A phenylalanine in a loop just past the end of a helix was the most distinctive residue of this site, with a leucine nearby and an acidic hairpin alongside. It belonged to a putative beta-lactamase-inhibitor-like, PepSY-like domain-containing protein from Mucilaginibacter, and the binder was a nanobody. The structures and effects described here are all model predictions, untested by experiment.

Target sequence: MKKVLILISIFTLSFGFYAKAQYIGTGDLPADITQDFSAKYPNMTRVDWEKDGKHYKATFNVEQFAHQLVYDQNGKMISQQFGLPVSSLPADVFDGLKKNFPELKITEASQVEEKGKVSYKLSLADETGSEKVIMAPDGRVIRTIIDQQ

Starting nanobody: QVQLQESGGGLVQAGGSLRLSCTVSGRIRKHSMMGWFRQAAGKGREFVAAMNLADGKTYHTDSVKGRFTISKDSAKNTMYLQMNSLKPEDTAVYYCAHSRIKNFTPSEEVYPNWGQGTQVTVSS

Predicted structure:
């Protein structure tokens, strides 16, 4: 078992390892997490589990869409993030993107839920680069993050 | 991407003036915002002033209105913050920031690009 790696953001998918992730098997999960996950995703068998301190992260795909769940050690799901088709974004989110970033195109979308609050993580790009935008369901821009490379 | 470098900070007596510069390297799109933020010791970073690069509109936090002026020199790819009538409470590290957001908001969270900061110290 490797040393604990930094899990920086609840809605950040952590990938790319060699010293950073602590992958664990299902047998190493607290039972309450296993029970909750199996109830919500009863047929899911290809799940990558990671431990970061007192938190446990599941990474898996449902069809073509990446899912990431974060549990605390007591089996409570404290966040979830999943990809969705751009066409499925709420109209207010589309309007907010056009209003605030008229020169960028949406290339990828995911929904984030944390502590009962929903937000959208959008990848935007043009010929010069890409960035991520976190947006409220009403179309307000919460944060922007520049993608490297 | 875009890189920002502040200069012009220093020590000045209350009532004095300083002009901060932010030199930009890299490509800036016309629908963008340039901003100045500041952080006093032990405090969070707060909005000072911003300029919409497409239309030249400027925005200032209330405590600096009438004292600070944001401007640009497009030929030199440089943004300025002229700070007049400085007060000890203006003492802070001043940061230049850039965002591709079109509409103004004072939130630092919508600015993904930052300079390293320049110290301004106003003595009594």
């Amino acid at each position: 078992m490797k040393k604990v790696l930094i899990l920086i953001s609840i809605f950040t998918l952590s990938f790319g390892f060699y010293a950073k992730a602590q992958y664990i098997g299902t047998g190493d999960l607290p039972a309450d997490i296993t029970q909750d996950f199996s109830a919500k995703y009863p047929n899911m068998t290809r799940v990558d589990w990671e431990k970061d301190g007192k938190h446990y992260k599941a990474t898996f795909n449902v069809e073509q869409f990446a899912h990431q769940l974060v549990y605390d050690q007591n089996g409570k799901m404290i966040s979830q993030q999943f990809g969705l088709p751009v066409s499925s974004l709420p109209a207010d989110v589309f309007d907010g993107l056009k209003k605030n970033f008229p020169e960028l195109k949406i290339t990828e979308a995911s929904q984030v839920e944390e502590k009962g609050k929903v937000s959208y993580k959008l990848s935007l790009a043009d010929e010069t680069g890409s960035e991520k935008v976190i947006m409220a369901p009403d179309g307000r821009v919460i944060r922007t993050i520049i993608d490297q490379q | 991407q875009v890189q920002l470098q502040e200069s012009g900070g220093g020590l000045v007596q209350a009532g004095g003036s300083l002009r901060l510069s932010c030199t930009v390297s890299g490509r800036i799109r016309k629908h963008s915002m340039m901003g100045w933020f500041r952080q006093a010791a032990g405090k969070g970073r707060e909005f000072v002033a911003a300029m919409n690069l497409a239309d030249g509109k400027t925005y200032h936090t209330d405590s600096v209105k009438g004292r600070f002026t944001i401007s640009k020199d497009s030929a030199k790819n440089t943004m300025y913050l002229q700070m007049n009538s400085l007060k000890p409470e203006d003492t802070a590290v001043y940061y230049c920031a850039h965002s591709r957001i079109k509409n103004f908001t004072p939130s630092e969270e919508v600015y993904p690009n930052w300079g390293q900061g320049t110290q301004v110290t106003v003595s009594s």

Numbering runs sequentially along each chain, not by an antibody scheme. The starting design reached the site through CDR1 and CDR3 and served as the first lead.

## Step 1: E109G

The binder's Glu109, in CDR3, lay against target Arg143 and made a main-chain hydrogen bond with Thr144. Swapping it for glycine was predicted to leave binding about the same, so the lead stood. Glycine lost the Arg143 contact but kept the hydrogen bond, suggesting that the backbone mattered more here than the side chain.

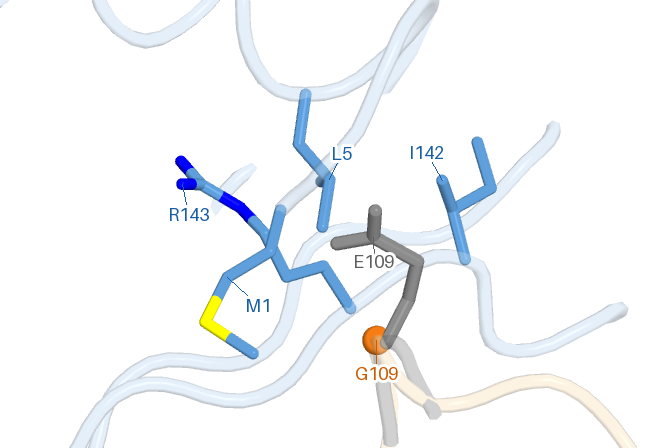
E109G near target Ile142 and Arg143, with the old side chain in gray, the new one in orange and target residues in blue. In every panel, a dashed line is a polar contact in that particular model; only those that persist from model to model count as bonds in the text.

## Step 2: E109N and N113F

Binder Glu109, beside target Arg143, became asparagine, while Asn113, resting on target Ile146, became phenylalanine. The predicted effect was neutral, and neither swap was kept. Asn109 hydrogen-bonded to Arg143 and retained the backbone link, and Phe113 still met Ile146. Elsewhere, binder Arg29 traded target Glu127 for Leu104, and binder Arg100 let go of Leu104 and Asp126, so gains and losses may have cancelled.

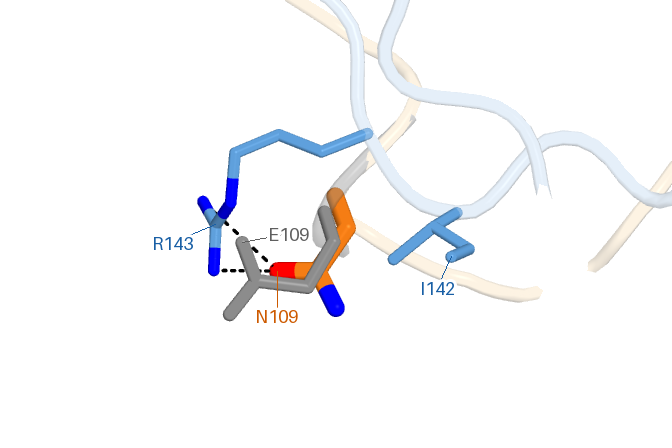
E109N beside target Ile142 and Arg143.

## Step 3: R29N and S99L

In the binder's CDR1, Arg29 formed salt bridges with target Asp126 and Glu127, while Ser99 in CDR3 only grazed target Thr144. Together, R29N and S99L were predicted to impair binding and were dropped. The model could not place this variant reliably. Losing a positive charge beside the acidic hairpin was a plausible cause, though the bulkier leucine may have contributed.

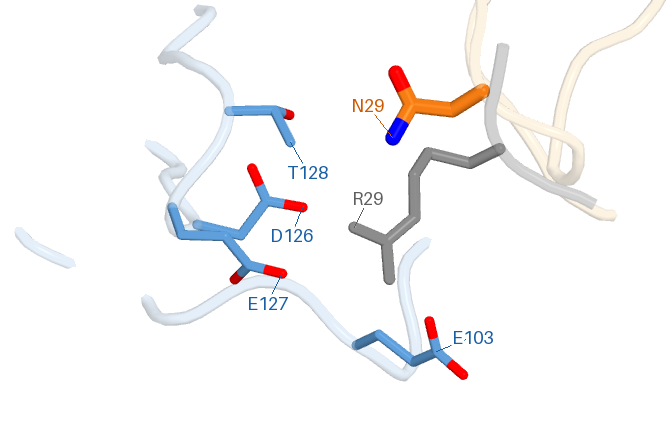
R29N with target Glu103, Asp126, Glu127 and Thr128.

## Step 4: V110T and N113D

Binder Val110 sat against target Val141 and hydrogen-bonded through its backbone to Thr144, and binder Asn113 touched Ile146. With threonine and aspartate in their places, the predicted effect was negative, and the lead stayed. No dependable complex emerged. The swaps brought a hydroxyl and a charge to hydrophobic neighbors, and either could have been costly to shield from water.

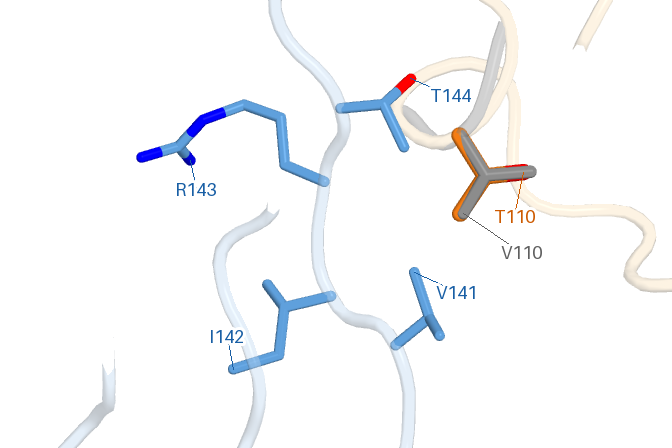
V110T beside the target stretch from Val141 to Thr144.

## Step 5: K102L and P112S

The binder's Lys102 paired its backbone with target Asn100 and leaned on Asn100 and Pro102. Its Pro112 lay across target Thr144, Ile145 and Ile146. K102L with P112S was predicted to impair binding severely and was rejected, with the docking left uncertain. Serine gave up both the nonpolar ring and the backbone restraint of proline, a likely cost, but the leucine's share could not be separated out.

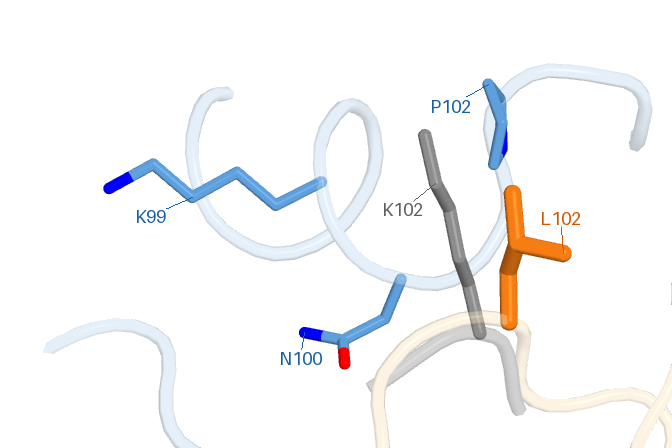
K102L near target Lys99, Asn100 and Pro102.

## Step 6: I101M and S107H

Binder Ile101 nestled among target Asn100, Phe101 and Val141, whereas Ser107 just brushed target Ile142. Changing them to methionine and histidine made little predicted difference, and the current lead remained. Met101 reached the same neighbors, and His107 found no lasting partner. A flexible hydrophobic chain could apparently adapt to this patch.

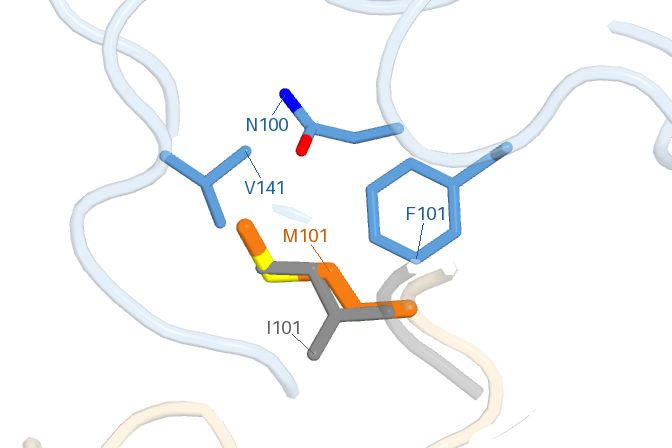
I101M among target Asn100, Phe101 and Val141.

## Step 7: I101L

The same binder isoleucine, against target Asn100, Phe101 and Val141, was changed to leucine alone. This was predicted to impair binding, and isoleucine stayed. There was no trustworthy pose to inspect, but greasiness alone was evidently not enough. Leucine branches one carbon farther out than isoleucine and may have fitted poorly where unbranched methionine could bend.

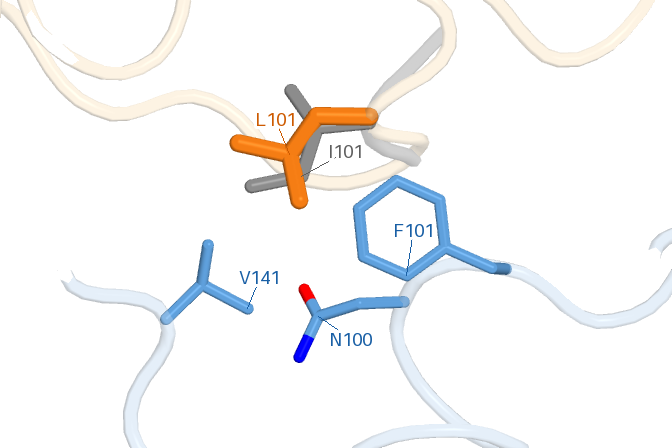
I101L with target Asn100, Phe101 and Val141.

## Step 8: H31N and N103L

His31 in the binder's CDR1 rested on target Glu103. In CDR3, binder Asn103 hydrogen-bonded to target Asn100 and the backbone of Lys99, at the end of the helix. H31N with N103L was predicted to improve binding, and the pair became the current lead.

Asn31 added a hydrogen bond to Glu103, Leu103 lay against Lys99 and Asn100, and binder Glu109 gained a salt bridge to target Arg143. Exposed hydrogen bonds compete with water, so trading them for nonpolar packing may have helped, although neither swap was tested alone.

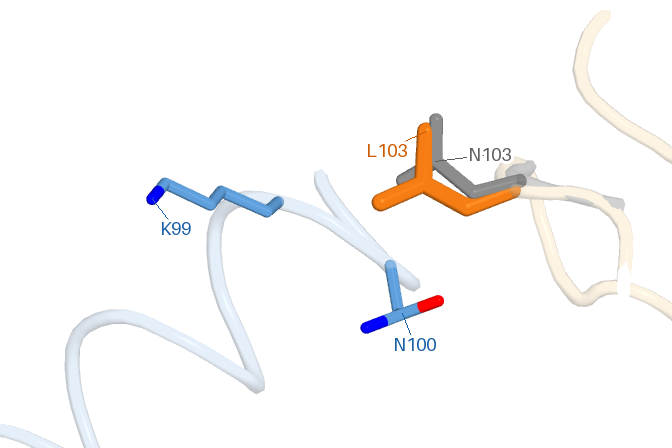
N103L against target Lys99 and Asn100.

## Step 9: R29K and R100H

Binder Arg29 now formed salt bridges with target Glu103, Asp126 and Glu127, while binder Arg100 paired with Asp126 and lay on Leu104. The predicted effect of R29K with R100H was strongly negative, and both were discarded.

Lys29 kept the bridges to Asp126 and Glu127 but merely touched Glu103, which binder Asn31 lost altogether. His100 met target Phe101, Leu104 and Glu131, hydrogen-bonding to the last, but left Asp126. These acids seemed to favor arginine's long reach and broad charged tip over a lysine and a mostly neutral histidine.

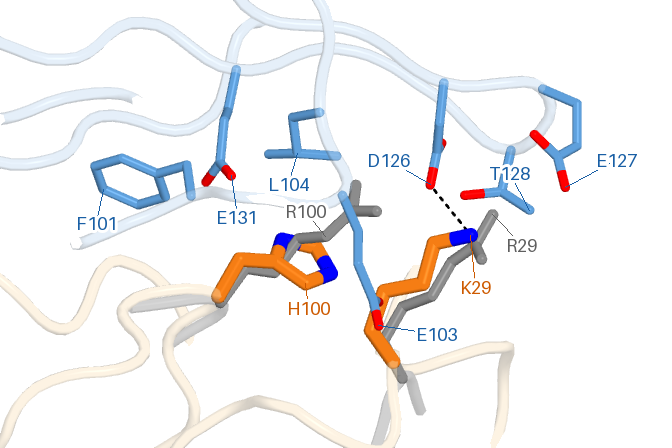
R100H and R29K near target Phe101, Glu103, Leu104, Asp126, Glu127 and Glu131.

## Step 10: R29K and R100L

The same binder arginines, which shared target Asp126, became lysine at 29 and leucine at 100. This pair was predicted to impair binding greatly, so the lead held. The model settled on no clear arrangement. Leucine might suit target Leu104 but offered the acids nothing; still, with R29K common to both attempts, the loss could not be pinned on position 100.

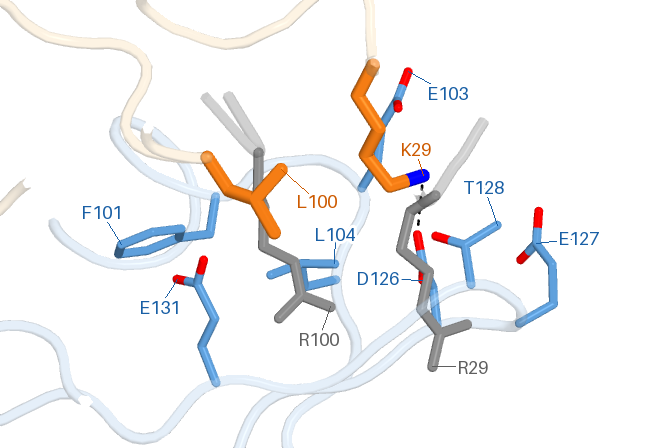
R100L and R29K with target Phe101, Leu104, Asp126 and their neighbors.

## Step 11: T105N

Thr105 in the binder's CDR3 had no persistent contact with the target. For the swap to asparagine, the predicted effect was positive, and it joined the current lead. Asn105 only skimmed target Val141, while binder Asn31 lost its packing against target Glu103. These contacts did not explain the gain; asparagine may have better suited the loop's conformation.

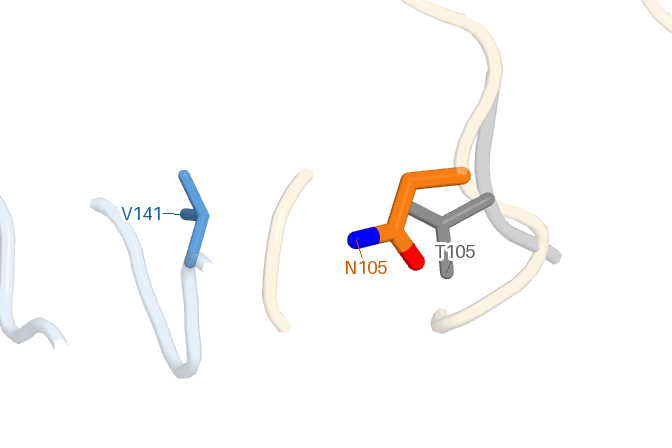
T105N near target Val141.

## Step 12: R29W and E109I

Binder Arg29, engaged with target Glu103, Asp126 and Glu127, became tryptophan. Binder Glu109, salt-bridged to target Arg143 and backbone-bonded to Thr144, became isoleucine. The combination was predicted to impair binding sharply and was set aside, yielding no convincing pose. Since position 109 had earlier tolerated losing its charge, suspicion fell mainly on the large, uncharged ring placed among acids.

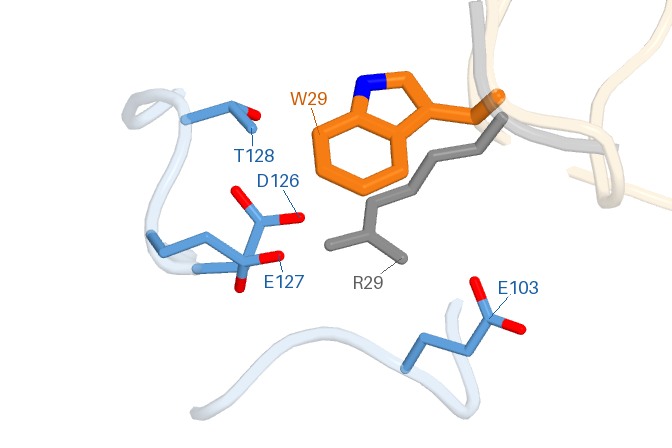
R29W overlaid on the earlier design's pose, beside target Glu103, Asp126, Glu127 and Thr128.

## Step 13: K102S and F104P

Binder Lys102 held its backbone bond to target Asn100 and touched Pro102, while binder Phe104 had no regular target partner. K102S with F104P was predicted to improve binding, and both were carried forward.

Ser102 preserved the lysine's contacts, and Pro104 stayed clear of the target. Binder Arg27 gained a hydrogen bond to the backbone of target Glu127. Binder Arg29 gained one to the backbone of target Pro102 and took over the Leu104 contact from binder Arg100. Proline may have stiffened CDR3 in a useful shape, but the credit belonged to the pair.

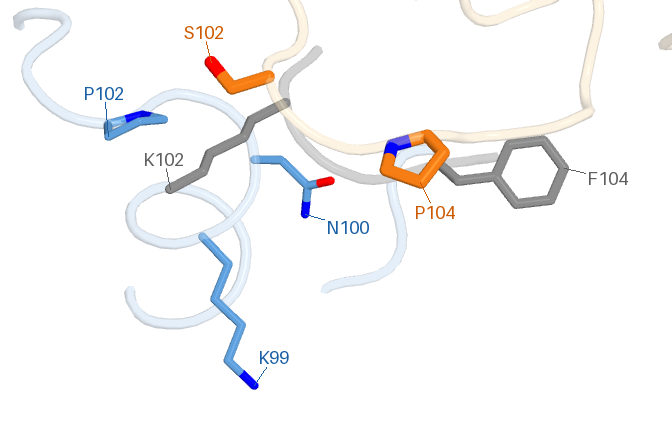
K102S beside target Lys99, Asn100 and Pro102.

## Step 14: R29W and E109Y

In the current lead, binder Arg29 engaged target Pro102, Leu104 and Asp126, and binder Glu109 still met Arg143 and Thr144. With tryptophan at 29 and tyrosine at 109, the predicted effect was heavily negative, and the lead was unchanged. The binding geometry was unresolved. Tryptophan could not replace the salt bridge to Asp126, though tyrosine's bulk might also have interfered.

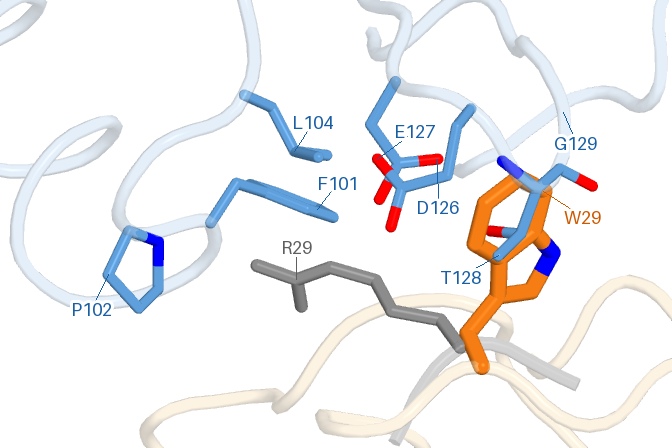
R29W overlaid on the earlier design's pose, near target Pro102, Leu104, Asp126 and Glu127.

## Step 15: R29Y and I101Y

Tyrosine replaced both binder Arg29, with its salt bridge to target Asp126, and binder Ile101, set against target Asn100, Phe101 and Val141. These swaps were predicted to impair binding profoundly and were not kept. No credible placement was found. One removed a charge and the other probably crowded a patch already sensitive to shape, so either could have been responsible.

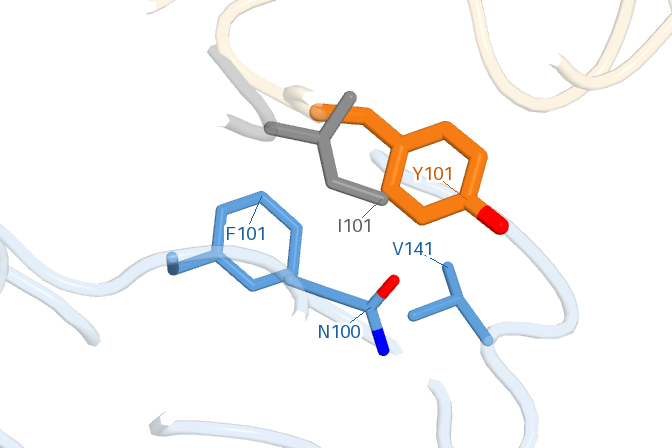
I101Y among target Asn100, Phe101 and Val141.

## Step 16: P112M

Binder Pro112, lying on target Thr144 and Ile146, was swapped alone for methionine. The predicted effect was large and negative, so proline remained.

Met112 kept Ile146 but exchanged Thr144 for Glu131. Binder Arg100 lost its contacts with target Thr128 and Gly129, and binder Arg29 gave up its hydrogen bond to Pro102 while picking up Glu103. As serine had hinted, the compact, rigid ring probably seated CDR3 in a way that positioned the arginines too.

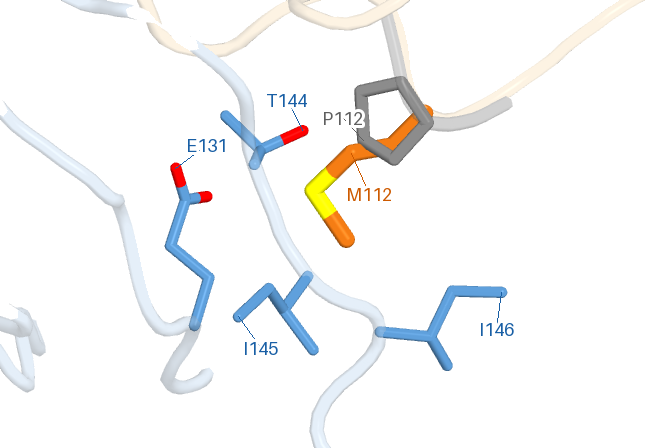
P112M near target Glu131, Thr144, Ile145 and Ile146.

## What the target favored

The best design overall came from step 13. It carried H31N, K102S, N103L, F104P and T105N, and was predicted to bind far better than the start, with a confidently modelled interface.

Final nanobody: QVQLQESGGGLVQAGGSLRLSCTVSGRIRKNSMMGWFRQAAGKGREFVAAMNLADGKTYHTDSVKGRFTISKDSAKNTMYLQMNSLKPEDTAVYYCAHSRISLPNPSEEVYPNWGQGTQVTVSS

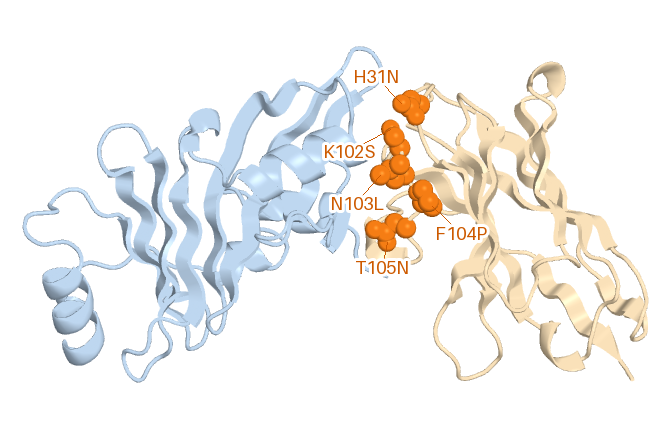
The final complex, with the target in pale blue, the binder in pale orange and side chains that differ from the start as orange spheres.

The predictions favored arginines around the target's acidic hairpin: binder Arg29 on Asp126, Arg100 on Asp126 and Glu131, and Arg27, never varied, on the Glu127 backbone and Thr128. Every design lacking Arg29 fared worse, even with lysine there, although each carried another swap.

Beside these charges, the models preferred closely fitted nonpolar side chains on the binder: isoleucine or methionine at 101 against target Phe101, leucine at 103 on the helix end, valine at 110 against Val141 and proline at 112 over Thr144 and Ile146. Binder positions 102 and 109 seemed to contribute mainly backbone hydrogen bonds, to target Asn100 and Thr144, and accepted small side chains. Asparagine at 31 and 105 and proline at 104 accompanied predicted gains while making little or no contact in the final complex.

The changes to avoid, by these predictions, were replacing binder Arg29, Arg100 or Pro112, putting leucine or probably an aromatic ring at 101, and making 110 polar while making 113 acidic.